The target is a DUF218 domain-containing protein from the Patescibacteria group.

Target sequence: MGNTAAIILGHAIVGNDFSKRQRKRLDRALRLWQENKVEFLITTSGYGRLFNRSTHALGDRMKEYLISRGVPQDKVLNEKRSRNTKENAFFSLPLVMDQNVTEVFLVTSYPHSLRAEKIFRAIYPKNIMIHTVVSDVWTGLWTPWDLFWELMGWLKLGITSLRNRF

Starting nanobody, numbered sequentially along the chain: QVQLQESGGGLVQPGGSLRLSCTASESFFDNALLGWYRQISGKERELVARIQRGLPLTDYSDSVKGRFTITRDNTKNTVYLQMNSLKRGDTAVYYCNAYGFLGNRRVNIWGQGTQVTVSS

Computed backbone of the complex, before any changes:
């Protein structure tokens, strides 16, 4: 049996604080850690349309938050370079394999969870089990902005699949 | 077990090009991470470029982005590194790497290395 990790997908920083969605994802992952369901927490860098262009540090900020809440530093792995969900999966995979992780809890928000699960499943080896954990509590109404980005993500996923087959 | 054989290294002038090849003794595993690392004399081995076997996902170090291109030919069990606009700082031993699962076993396989020297 291998180890278990939670991968926390990046969202955003608003001003000097995490977006509400980002904080909910962090708190959900922290709960998995506190319940002994995961051995490692993996923070990812996300796209940043932040006011001050500090999105390159999103993973660092997430790591600091988890450590401040009692997670040992050596149990928080920080992926710093990704800018989208495909890169979250591709760049986190070496970290997952280096720690002999065979089971991953993918912590994200609805509706992104549907696309994120498909992307991670396509990129991750079948030997690694993926469980999607949604941090939002049934607030299921999408903003037009959320809908736009999900549609763009699904379109890009379709284009990539067609090019890969040709 | 899977073995990796690099070829294509050599001596080249600054601004020149080389193409490295890495052939596996059997098929790469599904979703394997295939890549090139290099070791510059006196330094630790560093990632140069990485590609996934199953999808056209690539990762390049900042120092080579725009100059190097990683590709693969799964029918020949081969991964390539096209190196253009070579600089003296690219002088290193280049290693091919395959990282993934063989059955339920995690495997991390390295080639023997091939020397690339950029010198006038």

All structures and effects on binding described here were computed rather than measured.

## Step 1: Position 59

The mutation p.Asp59Leu, in CDR2, was predicted to destabilize the complex. Aspartate had formed a salt bridge with target Arg81 and rested against Phe91. Leucine touched target Glu87, Phe90 and Phe91 but could not pair with the arginine, and the pose shifted. New hydrogen bonds from binder Asn31 and the Pro56 backbone apparently did not offset the lost bridge and the reduced packing of binder Leu33 and Leu55. The starting design remained the incumbent.

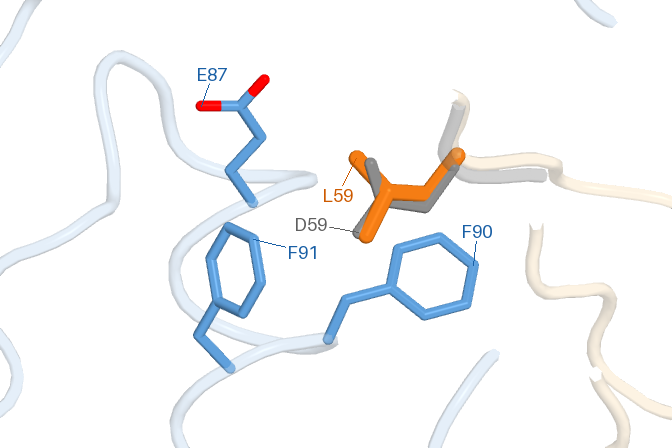
The p.Asp59Leu site, with the old binder laid onto the new pose: old side chain gray, new one orange, and target Glu87, Phe90 and Phe91 blue. Here and below, any dashes link polar atoms that lie close in one sampled model; a bond that most other predictions lack is treated as absent in the text.

## Step 2: Valine at 57

Predicted affinity decreased with p.Leu57Val, also in CDR2. Leucine had spanned target Lys86, Phe90 and Ile123, whereas valine, one carbon shorter, reached only the first two. Binder Leu55 gained a contact with target Lys86, but this seemingly did not compensate, and Leu57 stayed.

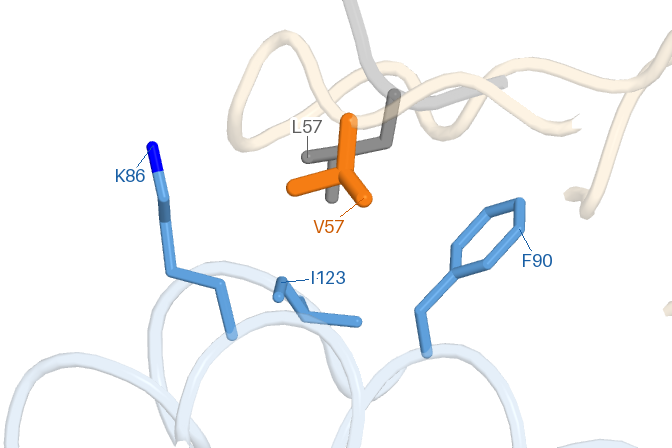
The p.Leu57Val site with target Lys86, Phe90 and Ile123.

## Step 3: Isoleucine at 57

The mutation p.Leu57Ile also lowered predicted affinity and was dropped. Isoleucine matches leucine in size, yet it lost target Ile123 just as valine had. Both replacements branch next to the backbone, which suggests that leucine's shape mattered as well as its hydrophobicity.

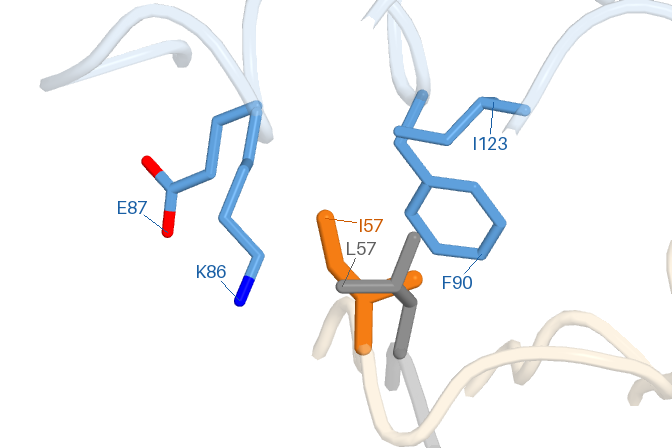
The p.Leu57Ile site with target Lys86, Glu87, Phe90 and Ile123.

## Step 4: Positions 50 and 106

Together, p.Arg50Ile/p.Arg106Ile were predicted to destabilize the complex. Arg50 in CDR2 had lain against target Phe90, while Arg106 in CDR3 had touched target Met97 and hydrogen-bonded to its backbone. The variant adopted a different pose, with Ile50 grazing target Val134 and Ile106 meeting target Leu114. An isoleucine side chain cannot supply that hydrogen bond, but neither mutation could be blamed alone. Both were discarded.

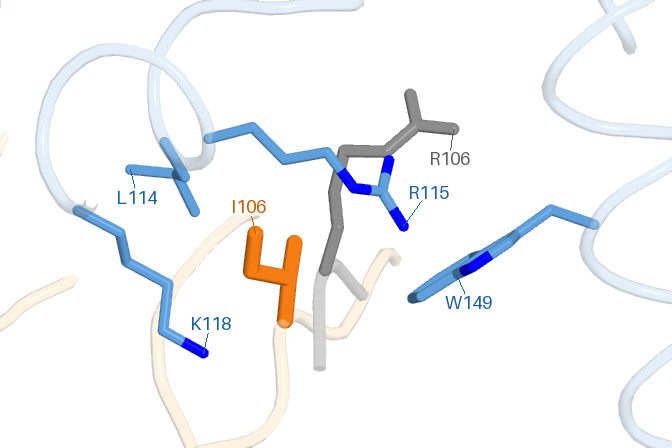
The p.Arg106Ile site with target Leu114, Arg115, Lys118 and Trp149, the old binder laid onto the new pose.

## Step 5: Position 100

With p.Gly100Lys in CDR3, predicted affinity decreased sharply. Glycine had only brushed target Met97, yet the lysine variant could not be placed reliably on the target. The loop may have needed glycine's small size or backbone freedom to position its neighbors, Tyr99 and Phe101. The incumbent stood.

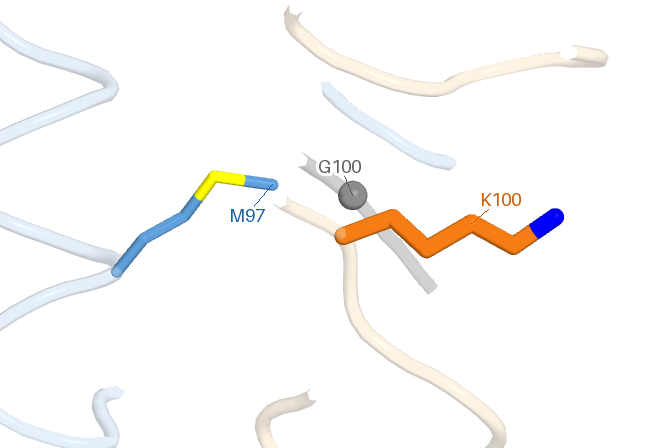
The p.Gly100Lys site with target Met97.

## Step 6: Position 55

The CDR2 mutation p.Leu55Phe was predicted to stabilize the complex. Leucine had touched only target Ile123; phenylalanine kept that contact and added Lys86. The larger ring probably covered more nonpolar surface, which even a lysine offers along its carbon chain. This variant became the incumbent.

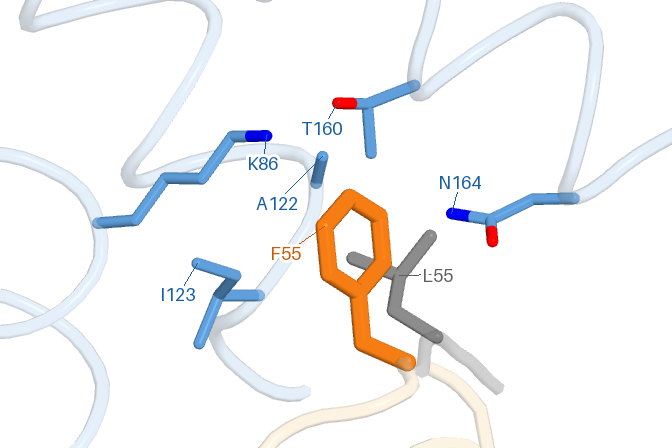
The p.Leu55Phe site with target Lys86, Ala122, Ile123, Thr160 and Asn164.

## Step 7: Serine at 59

Predicted affinity was essentially unchanged by p.Asp59Ser. Serine gave up the salt bridge to target Arg81 and the contact with Phe90, while still touching Phe91. The backbone of binder Tyr60 gained a hydrogen bond to that arginine, which may explain why serine was tolerated where leucine had not been. Asp59 was retained.

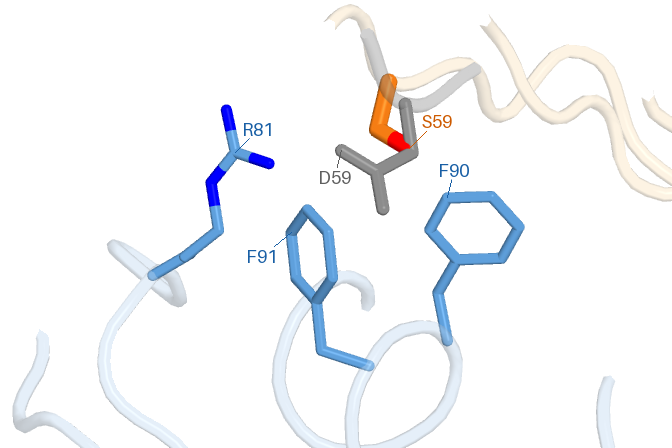
The p.Asp59Ser site with target Arg81, Phe90 and Phe91.

## Step 8: Positions 52 and 99

The pair p.Gln52Phe/p.Tyr99Asp was predicted to destabilize the complex severely. Gln52 in CDR2 had touched target Phe90 and hydrogen-bonded to the Ile123 backbone. Tyr99 in CDR3 had leaned on target Met97 and hydrogen-bonded to Asp98 and the backbone of both residues. No dependable pose emerged for the variant, which was rejected. A short, negative aspartate near target Asp98 was a plausible cause, although the bulky ring at binder position 52 could also have contributed.

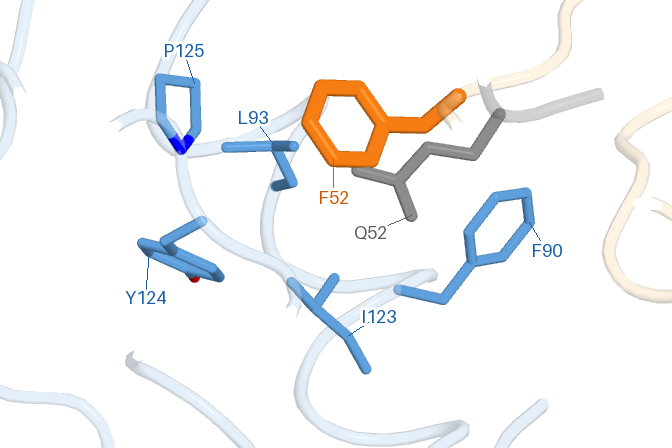
The p.Gln52Phe site with target Phe90, Leu93, Ile123, Tyr124 and Pro125.

## Step 9: Position 33

In CDR1, p.Leu33His brought a large decrease in predicted affinity. Leucine had nestled among target Phe90, Leu93, Pro94 and Met97, a nonpolar helical patch. With histidine, the binder's placement became uncertain, probably because the polar ring found no hydrogen-bonding partner among those side chains. Leu33 was kept.

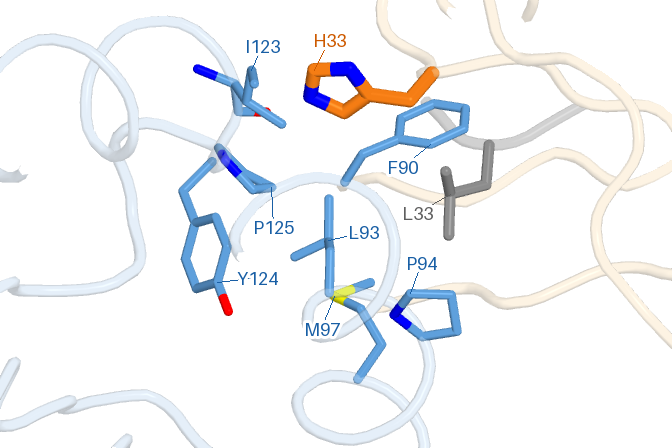
The p.Leu33His site with target Phe90, Leu93, Pro94, Met97, Ile123, Tyr124 and Pro125.

## Step 10: Positions 55 and 99

Combining p.Phe55Leu/p.Tyr99Phe was predicted to destabilize the complex strongly. The return to leucine surrendered the contact with target Lys86. Phe99 still lay against target Met97 and Asp98, but the hydrogen bonds of tyrosine were gone. Because the loss was larger than the gain in step 6, the missing hydroxyl probably added to the cost of the reversion. The incumbent was unchanged.

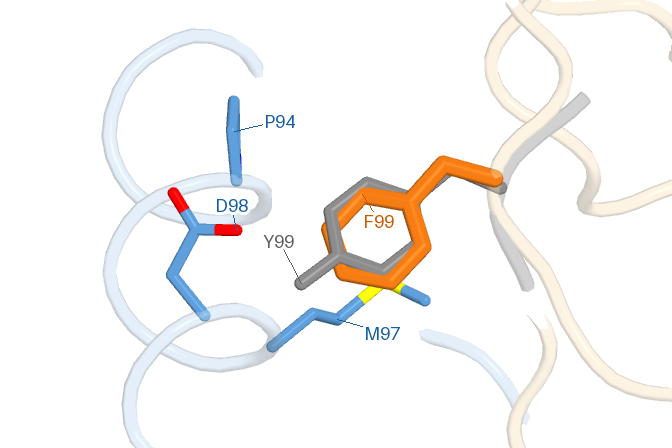
The p.Tyr99Phe site with target Pro94, Met97 and Asp98.

## Step 11: Positions 52 and 106

Predicted affinity increased with p.Gln52Leu/p.Arg106Gln. Leu52 traded a hydrogen bond to the backbone of target Ile123 for packing against that residue, and stayed on Phe90. Gln106 preserved both of arginine's interactions with target Met97, without the charge. Binder Asn31 meanwhile lost its contacts with target Tyr124 and Pro125. A better nonpolar match at position 52 could explain the gain, but the mutations were not tested separately. Both entered the incumbent.

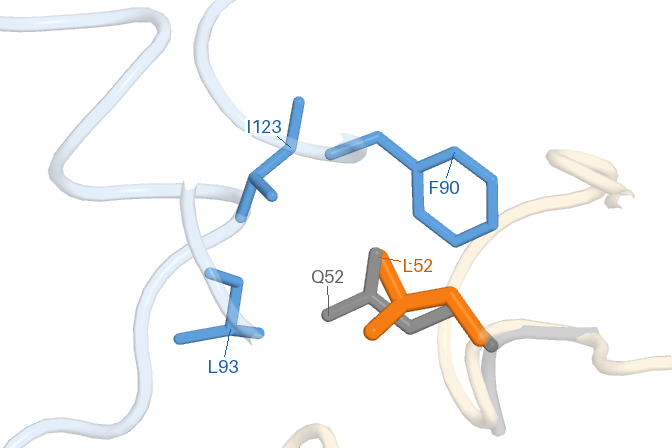
The p.Gln52Leu site with target Phe90, Leu93 and Ile123.

## Step 12: Position 105

The CDR3 mutation p.Arg105Lys left predicted affinity about level. Neither side chain made a lasting contact with the target, and both are positively charged, so the interface presumably felt little difference. The incumbent kept Arg105.

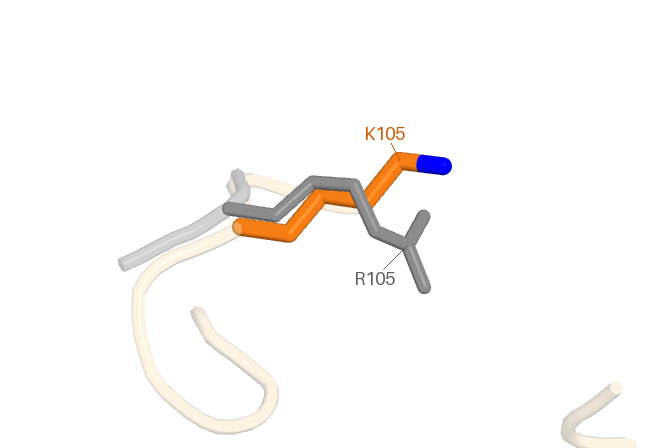
The p.Arg105Lys site, with no target residue near enough to draw.

## Step 13: Positions 57 and 104

With p.Leu57Trp/p.Asn104Tyr, predicted affinity fell steeply. Leu57 had bridged target Phe90 and Ile123; in a different pose, tryptophan met Arg81, Phe91 and Pro94 instead. In CDR3, Asn104 had only skimmed target Asn127, and tyrosine found no consistent partner. Tryptophan may have been too large for the leucine's site, although its share of the loss was not isolated. Neither mutation was kept.

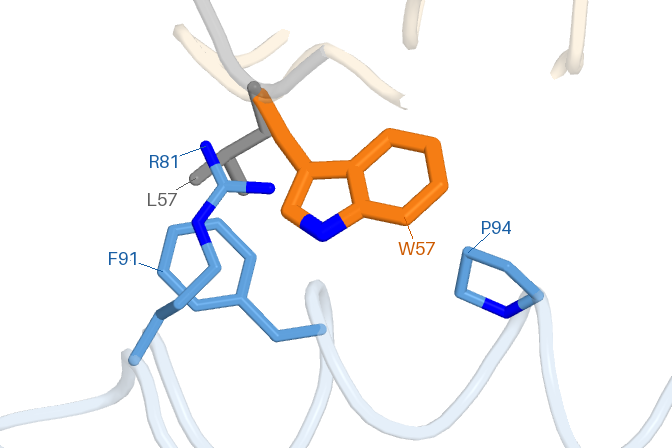
The p.Leu57Trp site with target Arg81, Phe91 and Pro94, the old binder laid onto the new pose.

## Step 14: Positions 28 and 29

The CDR1 pair p.Phe28Leu/p.Phe29Ser was predicted to stabilize the complex, and both were carried forward. Neither position engaged the target steadily, before or after. Nearby, binder Asn31 gained packing against target Tyr124 and Pro125, while binder Phe55 lost touch with target Ile123. Direct contacts did not explain the gain; CDR1 may have settled differently without its two phenylalanines.

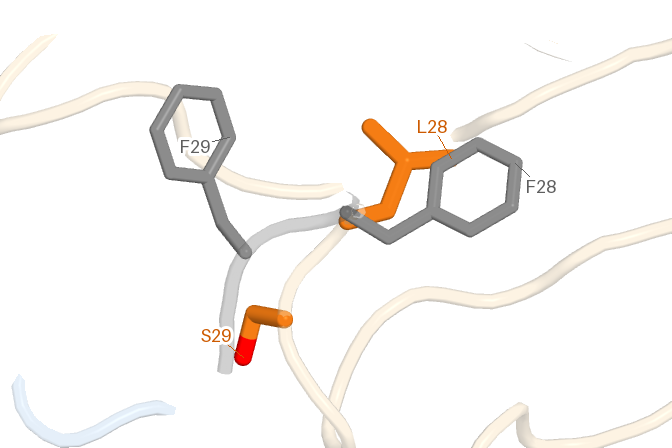
The p.Phe28Leu/p.Phe29Ser sites, with no target residue near enough to draw.

## Step 15: Positions 57 and 101

For p.Leu57Val/p.Phe101Ser, the predicted decrease in affinity was large. Leu57 had contacted target Phe90 and Ile123, and Phe101 in CDR3 had covered target Met97, Pro125, Asn127 and Ile128. The variant had no trustworthy pose and was set aside. Valine alone had cost less in step 2, albeit in an earlier design, so replacing the broad ring with a small polar serine probably deepened the loss.

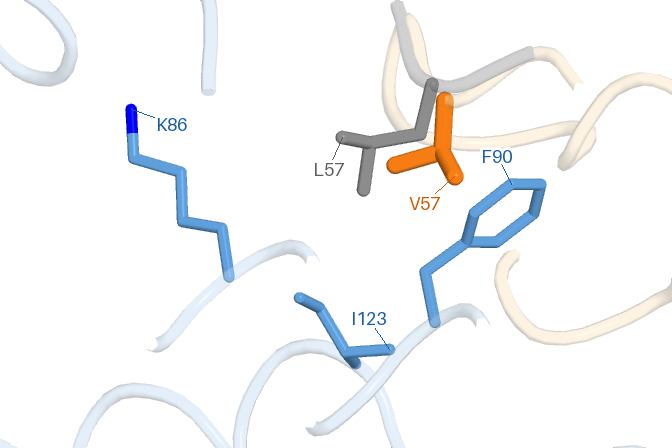
The p.Leu57Val site with target Lys86, Phe90 and Ile123, the variant laid onto the earlier design's pose.

## Step 16: Positions 31 and 50

The mutations p.Asn31Arg/p.Arg50Asp were predicted to destabilize the complex greatly. Asn31 had hydrogen-bonded to the backbone of target Ala122 and Ile123 and rested against Tyr124 and Pro125; arginine merely touched Ile123 and Pro125. Position 50 exchanged its contact with target Pro94 for a salt bridge to Lys86, in a different pose. The new ion pair apparently could not repay what was lost, and the incumbent remained.

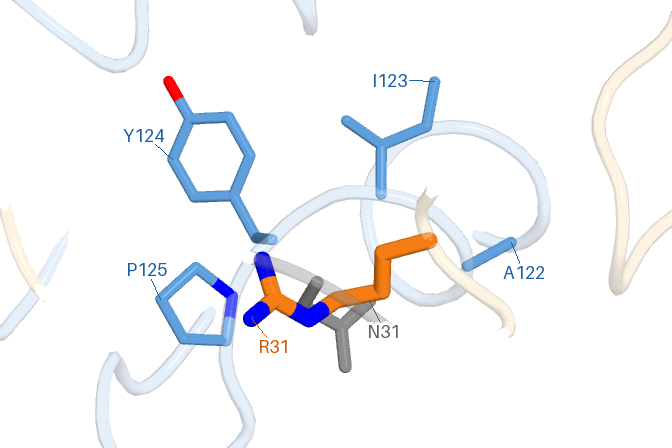
The p.Asn31Arg site with target Ala122, Ile123, Tyr124 and Pro125.

## Step 17: Position 50

On its own, p.Arg50Phe markedly decreased predicted affinity and was not adopted. Arginine had contacted only target Pro94, yet phenylalanine left the binder without a well-defined pose. That contact hardly explained so large an effect; arginine's charge or flexibility may have mattered.

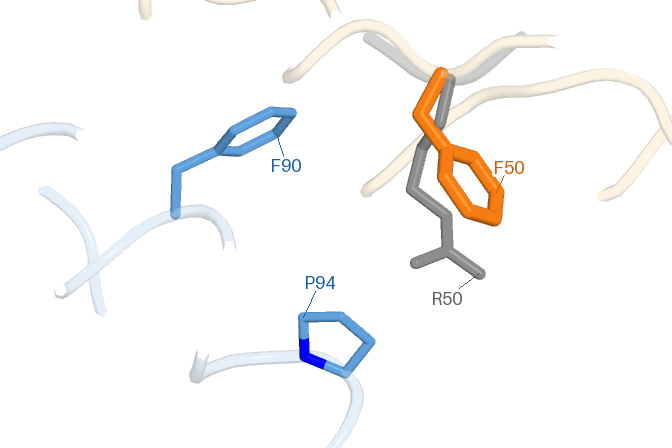
The p.Arg50Phe site with target Phe90 and Pro94, the variant laid onto the earlier design's pose.

## The resulting design

The best design was the incumbent from step 14, carrying p.Phe28Leu/p.Phe29Ser/p.Gln52Leu/p.Leu55Phe/p.Arg106Gln. Its predicted affinity was far higher than that of the starting design, and its interface was modelled with confidence.

Final sequence: QVQLQESGGGLVQPGGSLRLSCTASESLSDNALLGWYRQISGKERELVARILRGFPLTDYSDSVKGRFTITRDNTKNTVYLQMNSLKRGDTAVYYCNAYGFLGNRQVNIWGQGTQVTVSS

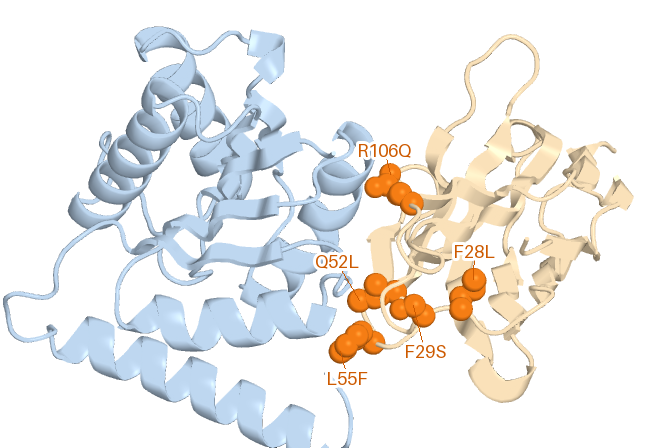
The whole final complex, target pale blue and binder pale orange, with side chains that differ from the start as orange spheres.

## What the target wants from a binder

The predictions favored well-fitted nonpolar side chains around target Phe90: binder Leu33 on the patch extending to Met97, and binder Leu52 and Leu57 reaching across to Ile123. Phenylalanine was preferred to leucine at binder position 55, where it finally lay against target Ala122 and Phe166. In CDR3, the favored arrangement was Tyr99 with its hydroxyl at target Met97 and Asp98, a compact Gly100, and an aromatic Phe101 between target Met97 and the loop around Pro125.

Polar groups complemented this packing. Binder Asn31 and Gln106 hydrogen-bonded to the target backbone, and the backbone of binder Gly103 to target Asn127. Position 59, near target Arg81, accepted aspartate or serine. Smaller residues at 28 and 29 were favored as a pair, despite making no steady contact.

The predictions argued against histidine at 33, valine or isoleucine at 57, leucine at 59 and lysine at 100. Every variant that replaced binder Arg50 also lost predicted affinity. Tryptophan at 57 and the replacement of Asn31, Tyr99 or Phe101 appeared unfavorable too, although that evidence came only from paired mutations.